Nanobody variants against the UPF0342 protein HMPREF9703_00954

The starting design is a nanobody that lays all three CDR loops against a helical surface of its target, the UPF0342 protein HMPREF9703_00954. The structures and binding effects described here all come from computation rather than experiment.

Target: MSVNIYDAANQLERDLRKTDQYKKLEEAFETLQKDDEAKALFDQFRLTQQTLQQKQMTGQEIGEDEAKQAQELSQKVGNNDVLSELIQAEQELGQMIEEINQIALKPIQELYQANQPKQPDLSVVPDEAENSEDN

Starting nanobody: EVQLVESGGGLVQPGGSLTLSCAASGFLVYFSTMAWYRQAPGKKRELVAAIGLGGRTEYMDSVKGRFTISRDNAKNSVYLQMNSLRAEDTAVYYCARKPHGFLGRHSWGQGTLVTVSS

This is the structural model for those sequences.
């Protein structure tokens, strides 16, 4: 007897759109679109994010002036209420997505944990909280 | 590659103080939201403190006034000053980078054990 797992995945997508976290992010983007100053700062933040990530992935150094400009940009973004709300909404949604991912991975993690080699039972270390079970 | 290395954990008496350090590499701590989490045996990992863009901080209620998160941009490091420690603060403490954007994932350190006991 088999299950079509993608029916559940599609239902998750529909339910995700109805969450407070998704709606909060959607509203935050709507507010951003109406604020030209915040939008320009957000674009600058995203471009800098991409540049720094690319340099770190390729092993390129971040120059002293570049790091100073990034620190100044971080301050401007953190002090902008529209962007601070957007970033908070992103992080709340991201936390929810990570929790969903952990739920989905749980049965697989349980299989590997059950088939993991046991740590040696070393009599010199009386750590019975973890290895006192006998099987 | 992103690395987070915690240090400063140990055994401390109730009422004592301890400073945790997190040295970061592979990214800029001041261009991220950095956090300390803790996990006590049998409990879920919980957010203890965070420091975000512009230096904004947040704390769980039970540690407000006792713990202070800070960062040193020159050393690319984050700190958790823990004062007036209690037995319930006993846990493994993890340094983390919280993602920006919904597709990112937390980056975690390996953790440092803090034990508050006589």
């Amino acid at each position: 007897m088999s299950v079509n797992i993608y029916d559940a995945a599609n239902q998750l997508e529909r339910d995700l759109r109805k969450t407070d976290q998704y709606k909060k992010l959607e509203e935050a983007f709507e507010t951003l679109q109406k604020d030209d100053e915040a939008k320009a700062l957000f674009d600058q933040f995203r471009l800098t994010q991409q540049t720094l990530q690319q340099k770190q992935m390729t092993g390129q150094e971040i120059g002293e002036d570049e790091a100073k400009q990034a620190q100044e940009l971080s301050q401007k973004v953190g002090n902008n209420d529209v962007l601070s709300e957007l970033i908070q909404a992103e992080q709340e949604l991201g936390q929810m997505i990570e929790e969903i991912n952990q739920i989905a991975l749980k049965p697989i993690q349980e299989l590997y944990q059950a088939n993991q080699p046991k740590q040696p039972d070393l009599s010199v270390v009386p750590d019975e909280a973890e290895n006192s079970e006998d099987n | 590659e992103v690395q987070l290395v915690e240090s400063g954990g140990g055994l401390v008496q109730p009422g004592g103080s301890l400073t945790l350090s997190c040295a970061a590499s592979g990214f800029l701590v001041y261009f991220s939201t950095m956090a300390w989490y803790r996990q006590a045996p049998g409990k879920k990992r919980e957010l203890v403190a965070a420091i975000g863009l512009g230096g904004r901080t947040e704390y769980m209620d039970s540690v407000k006034g006792r713990f202070t998160i800070s960062r040193d941009n020159a050393k690319n490091s984050v700190y958790l000053q823990m004062n007036s420690l209690r037995a319930e603060d006993t846990a493994v403490y993890y340094c983390a980078r919280k993602p920006h954007g919904f597709l990112g994932r937390h980056s975690w350190g390996q953790g440092t054990l803090v034990t508050v006991s006589s």

Numbering runs sequentially along each chain, with no antibody scheme. In CDR1, L28, Y30 and F31 lean on the helices carrying target L52 and A70, while T33 reaches target Q91. In CDR2, L53 lies against target F45 and V77, G54 makes a backbone hydrogen bond with target S74, and R56 forms a salt bridge with target D81. Framework N73 touches target Q71, and R105 in CDR3 pairs with target E98. Each variant is compared with the baseline, the best design up to that point.

T33I removes a hydroxyl from a residue that both hydrogen-bonds to and rests on target Q91. Predicted binding is essentially unchanged, so threonine stays. Isoleucine still touches Q91, and in a shifted pose nanobody K98 supplies a hydrogen bond to it, which may compensate.

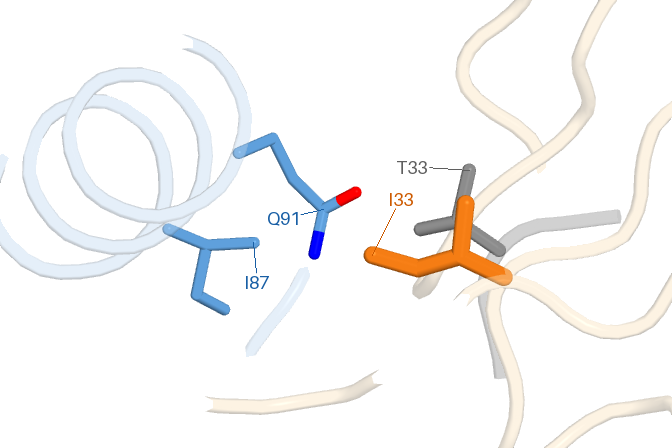
T33I beside target I87 and Q91, with the old side chain gray, the new one orange and target residues blue. Dashes in these pictures mark polar contacts in a single prediction; the text counts only contacts that most of the models share.

F27T replaces a CDR1 ring that only grazes target Q56. The modelled interaction holds about level, and the baseline stands. Threonine finds no steady contact and the bond from nanobody G54 to target S74 disappears, suggesting that neither ring nor bond contributes much here.

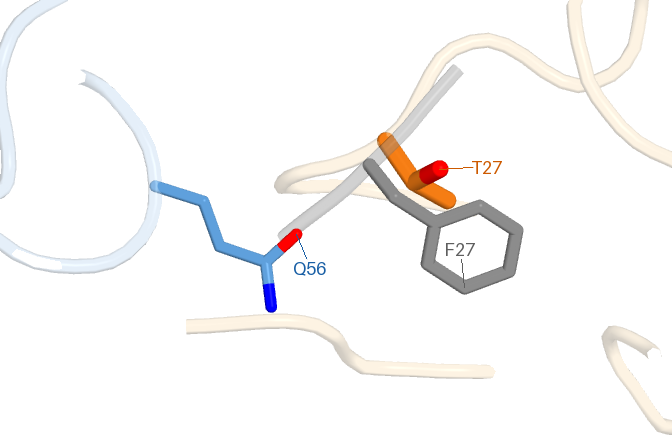
F27T near target Q56.

T33S trims a methyl group from the threonine on target Q91. The mutation is computed to be neutral and is set aside. Serine keeps the hydrogen bond but loses the packing, while nanobody H106 engages target E98. Position 33 apparently manages with either kind of contact.

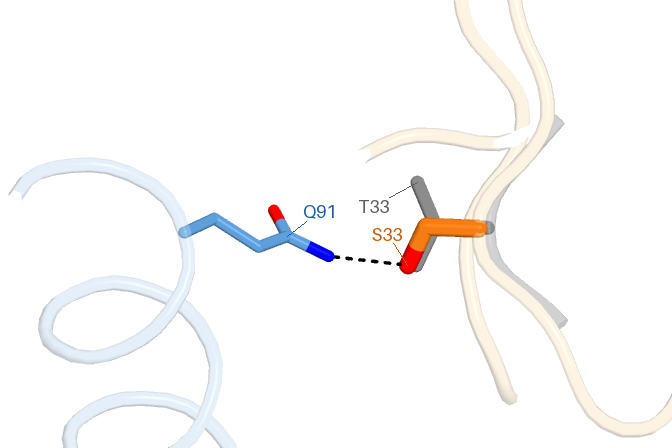
T33S next to target Q91.

G26T adds a side chain where CDR1 brushes target Q56. The variant is expected to bind about as well, and glycine is retained. The pose moves, letting threonine hydrogen-bond to Q56 and nanobody F27 settle against target L52, Q56 and I62. Lost contacts from nanobody Y30, T33 and G54 probably cancel those gains.

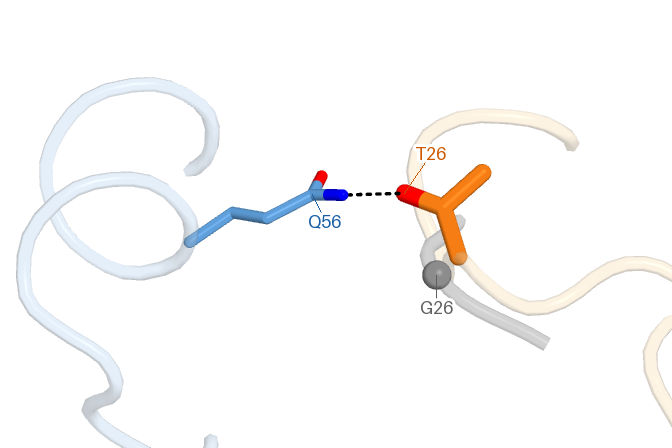
G26T alongside target Q56.

F31S takes away a ring nestled among target F45, T48, Q49, L52, A70 and L73. This is predicted to diminish binding. No reliable pose emerges, plausibly because serine is too short to cover this largely hydrophobic patch.

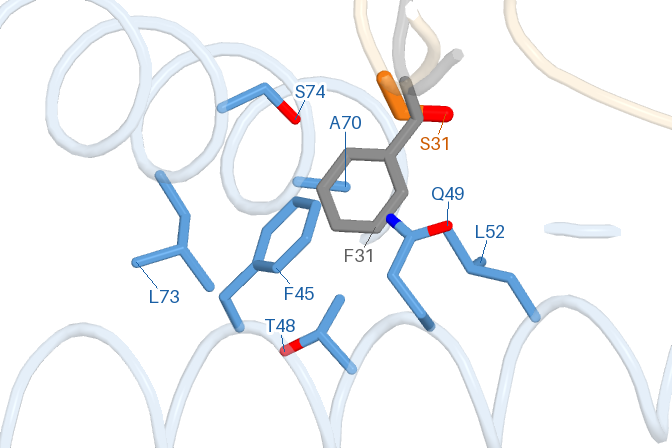
F31S among target F45, T48, Q49, L52, A70, L73 and S74.

G26V puts a branched hydrocarbon at the glycine bordering target Q56. The variant is expected to be a weaker binder, and its placement is uncertain. Valine may constrain the loop as threonine would, without offering a hydrogen bond in return.

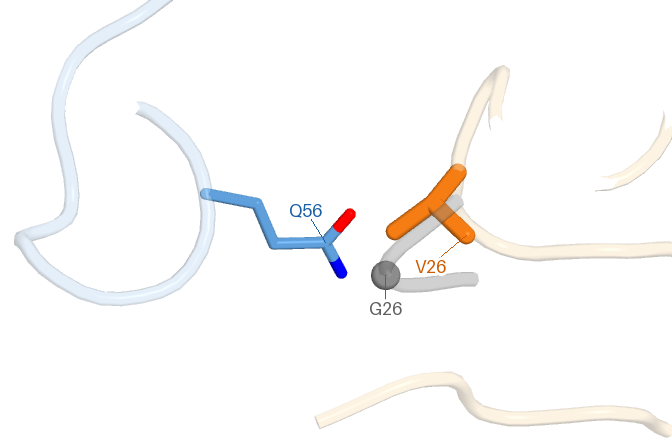
G26V near target Q56.

F31E places a flexible, charged side chain where the ring meets the patch around target F45, Q49 and L52. The mutation is computed to be favorable and enters the baseline. Glutamate keeps only the Q49 contact, and nanobody Y30 and G54 lose their backbone bonds to target S74. In CDR3, however, P99 now rests on target Q91 and G94, and the H106 backbone bonds to target E98. Perhaps a slimmer side chain that still reaches Q49 lets CDR3 seat more closely.

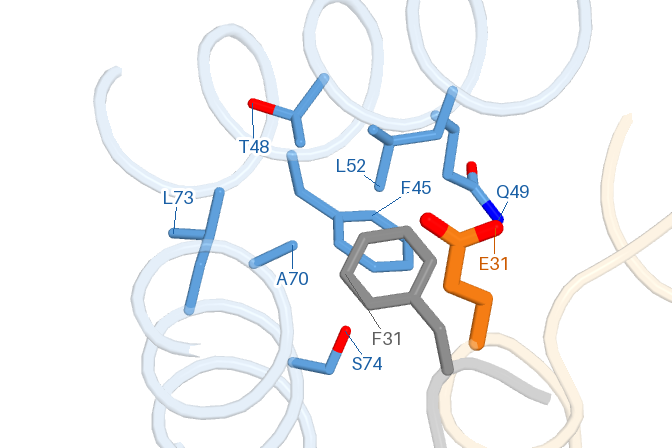
F31E amid target residues including F45, Q49 and L52.

Y30H substitutes a smaller, more polar ring for the tyrosine lying on target A70 and Q71. The modelled interaction gets much weaker. There is no trustworthy pose to inspect, but tyrosine's broader surface may be needed to steady CDR1 on that helix.

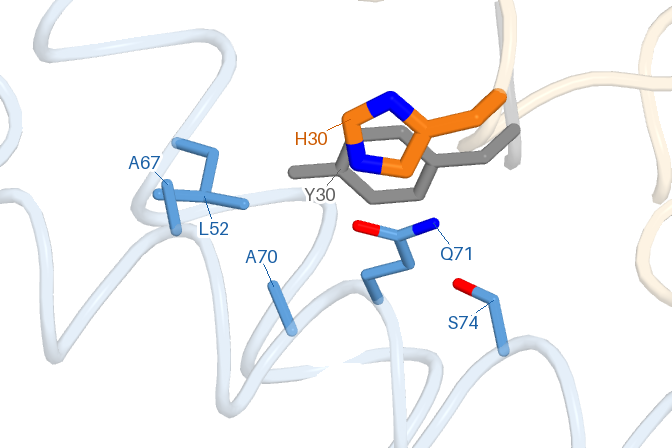
Y30H with target L52, A67, A70, Q71 and S74.

P99V changes the CDR3 proline resting on target Q91 and G94. It is predicted to diminish binding sharply, leaving no well-defined pose. Since valine is similar in size, the likelier loss is proline's restraint on the loop's shape.

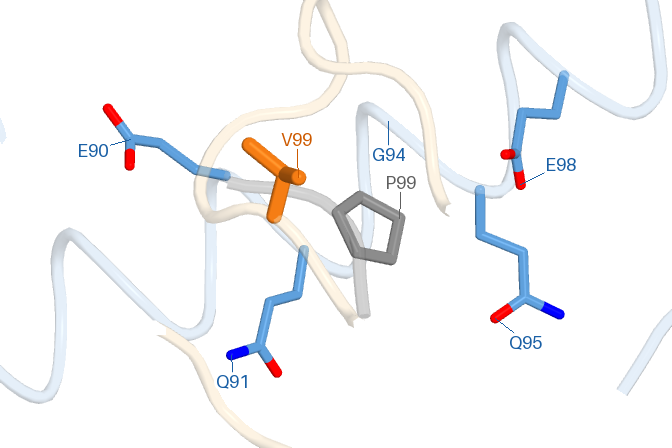
P99V laid onto the baseline pose, with target E90, Q91, G94, Q95 and E98.

G54N gives a side chain to the CDR2 glycine that skims target S74, Q75, G78 and N79. This is predicted to boost binding and is carried forward with E31. Asparagine lies over G78 and hydrogen-bonds to its backbone and to N79. A glycine leaves a helix's backbone accessible, which probably suits this short amide.

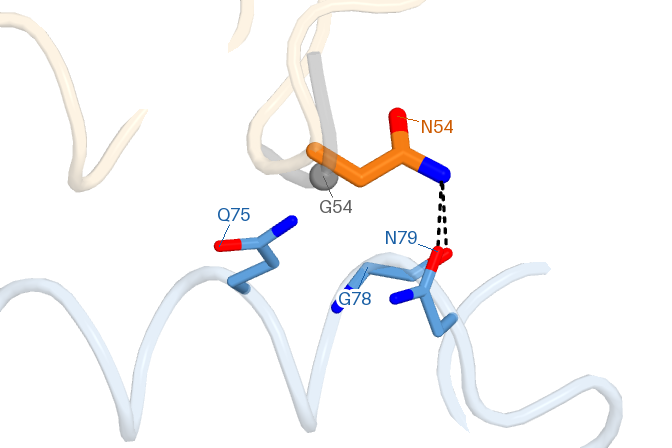
G54N facing target Q75, G78 and N79.

H106L replaces a CDR3 histidine that presses against target E98 and hydrogen-bonds to it through both side chain and backbone. The change is computed to be strongly unfavorable. Leucine still touches E98, but both bonds vanish and the pose shifts. New contacts, including nanobody Y37 with target Q95 and nanobody H100 with target F45, seem unable to make up for the lost polar pairing.

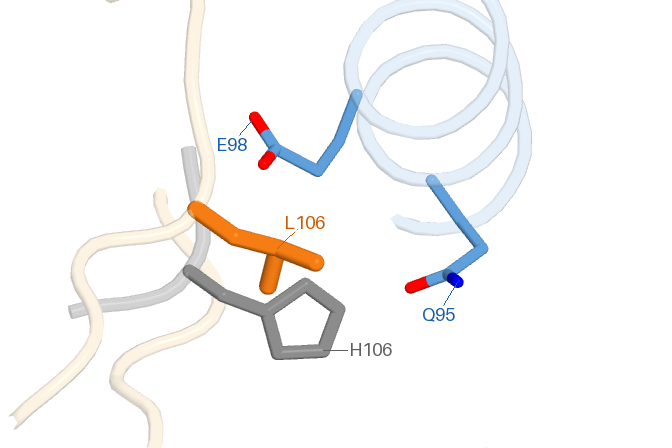
H106L beside target Q95 and E98.

L28D introduces a carboxylate where leucine sits against target L52 and Q56. The variant is expected to be a far weaker binder. It cannot be placed with confidence, probably because a short, charged group is costly to bury against L52.

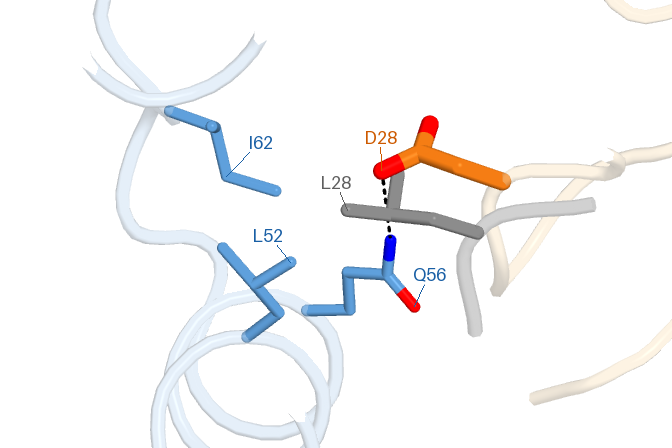
L28D with target L52, Q56 and I62.

F27S shrinks a residue whose backbone now hydrogen-bonds to target Q56. The modelled interaction becomes much weaker. Serine scarcely reaches Q56, and as the pose shifts, CDR3 loses contacts with target Q91, G94 and E98. The ring may help organize CDR1. Threonine's earlier tolerance could reflect either its extra bulk or the different baseline.

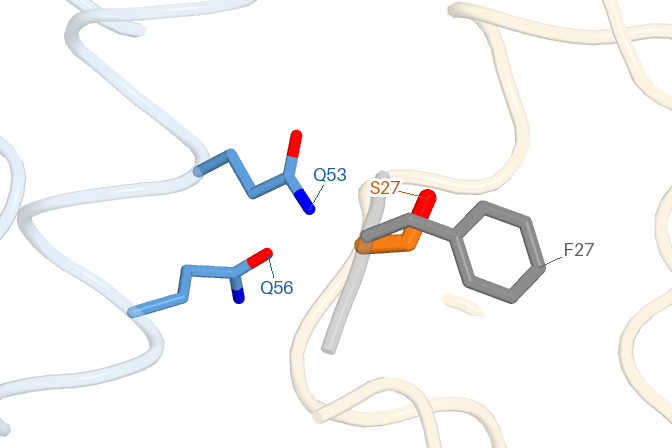
F27S near target Q53 and Q56.

E31L exchanges the glutamate touching target Q49 for an uncharged side chain of similar size. The mutation is predicted to boost binding greatly and joins N54 in the baseline. Leucine contacts target F45, Q49 and L52, its backbone bonds to Q49, and nanobody L53 gains contact with target S74. Size and polarity together may explain the series: serine seems too short, phenylalanine too bulky, and glutamate a workable size without leucine's hydrophobic surface.

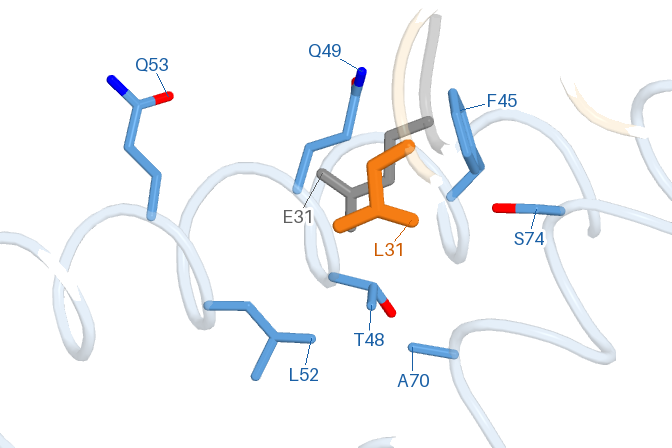
E31L among target residues including F45, Q49 and L52.

L28F enlarges the leucine now lying against target L52, Q56 and I62. Computed binding stays about the same, so leucine remains. The ring touches the same residues, and the backbone of nanobody G26 adds a bond to Q56. This site appears to accept either hydrophobic shape.

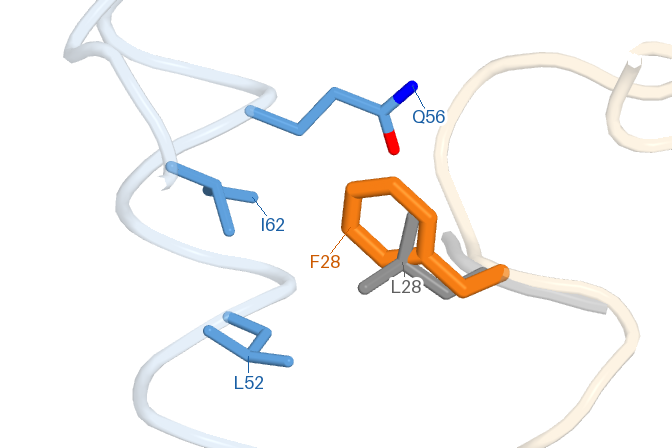
L28F against target L52, Q56 and I62.

The best design overall carries F31L and G54N. It has a confidently modelled interface and is expected to be a much stronger binder than the start.

Final nanobody: EVQLVESGGGLVQPGGSLTLSCAASGFLVYLSTMAWYRQAPGKKRELVAAIGLNGRTEYMDSVKGRFTISRDNAKNSVYLQMNSLRAEDTAVYYCARKPHGFLGRHSWGQGTLVTVSS

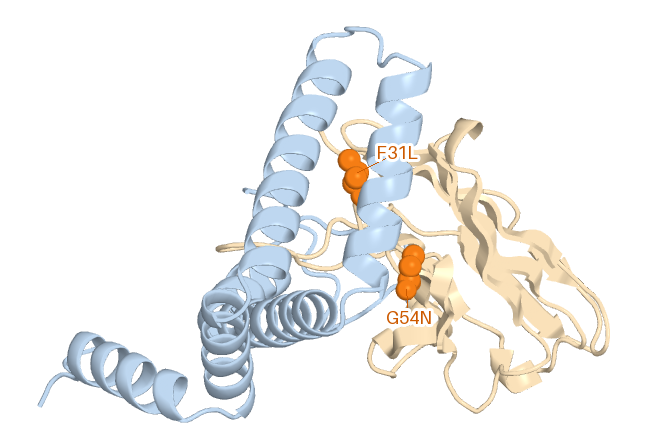
The final complex, with the target pale blue, the nanobody pale orange and the side chains from F31L and G54N as orange spheres.

For this target, the predictions favor a hydrophobic CDR1 anchor supported by hydrogen bonds from the other loops. That means leucine at nanobody position 31 against target F45, Q49 and L52, leucine or phenylalanine at 28 against target L52 and I62, and tyrosine at 30 over target A70 and Q71. In CDR2, they favor asparagine at 54 for target G78 and N79. In CDR3, they favor keeping proline at 99 over target G94 and histidine at 106 as a partner for target E98.

Nanobody position 33 looks permissive, at least in the starting design. The predictions argue against serine at 27 or 31, aspartate at 28, histidine at 30, valine at 26 or 99, and leucine at 106. They also caution against judging a side chain by how much it touches, since a smaller one may let the rest of the interface fit better.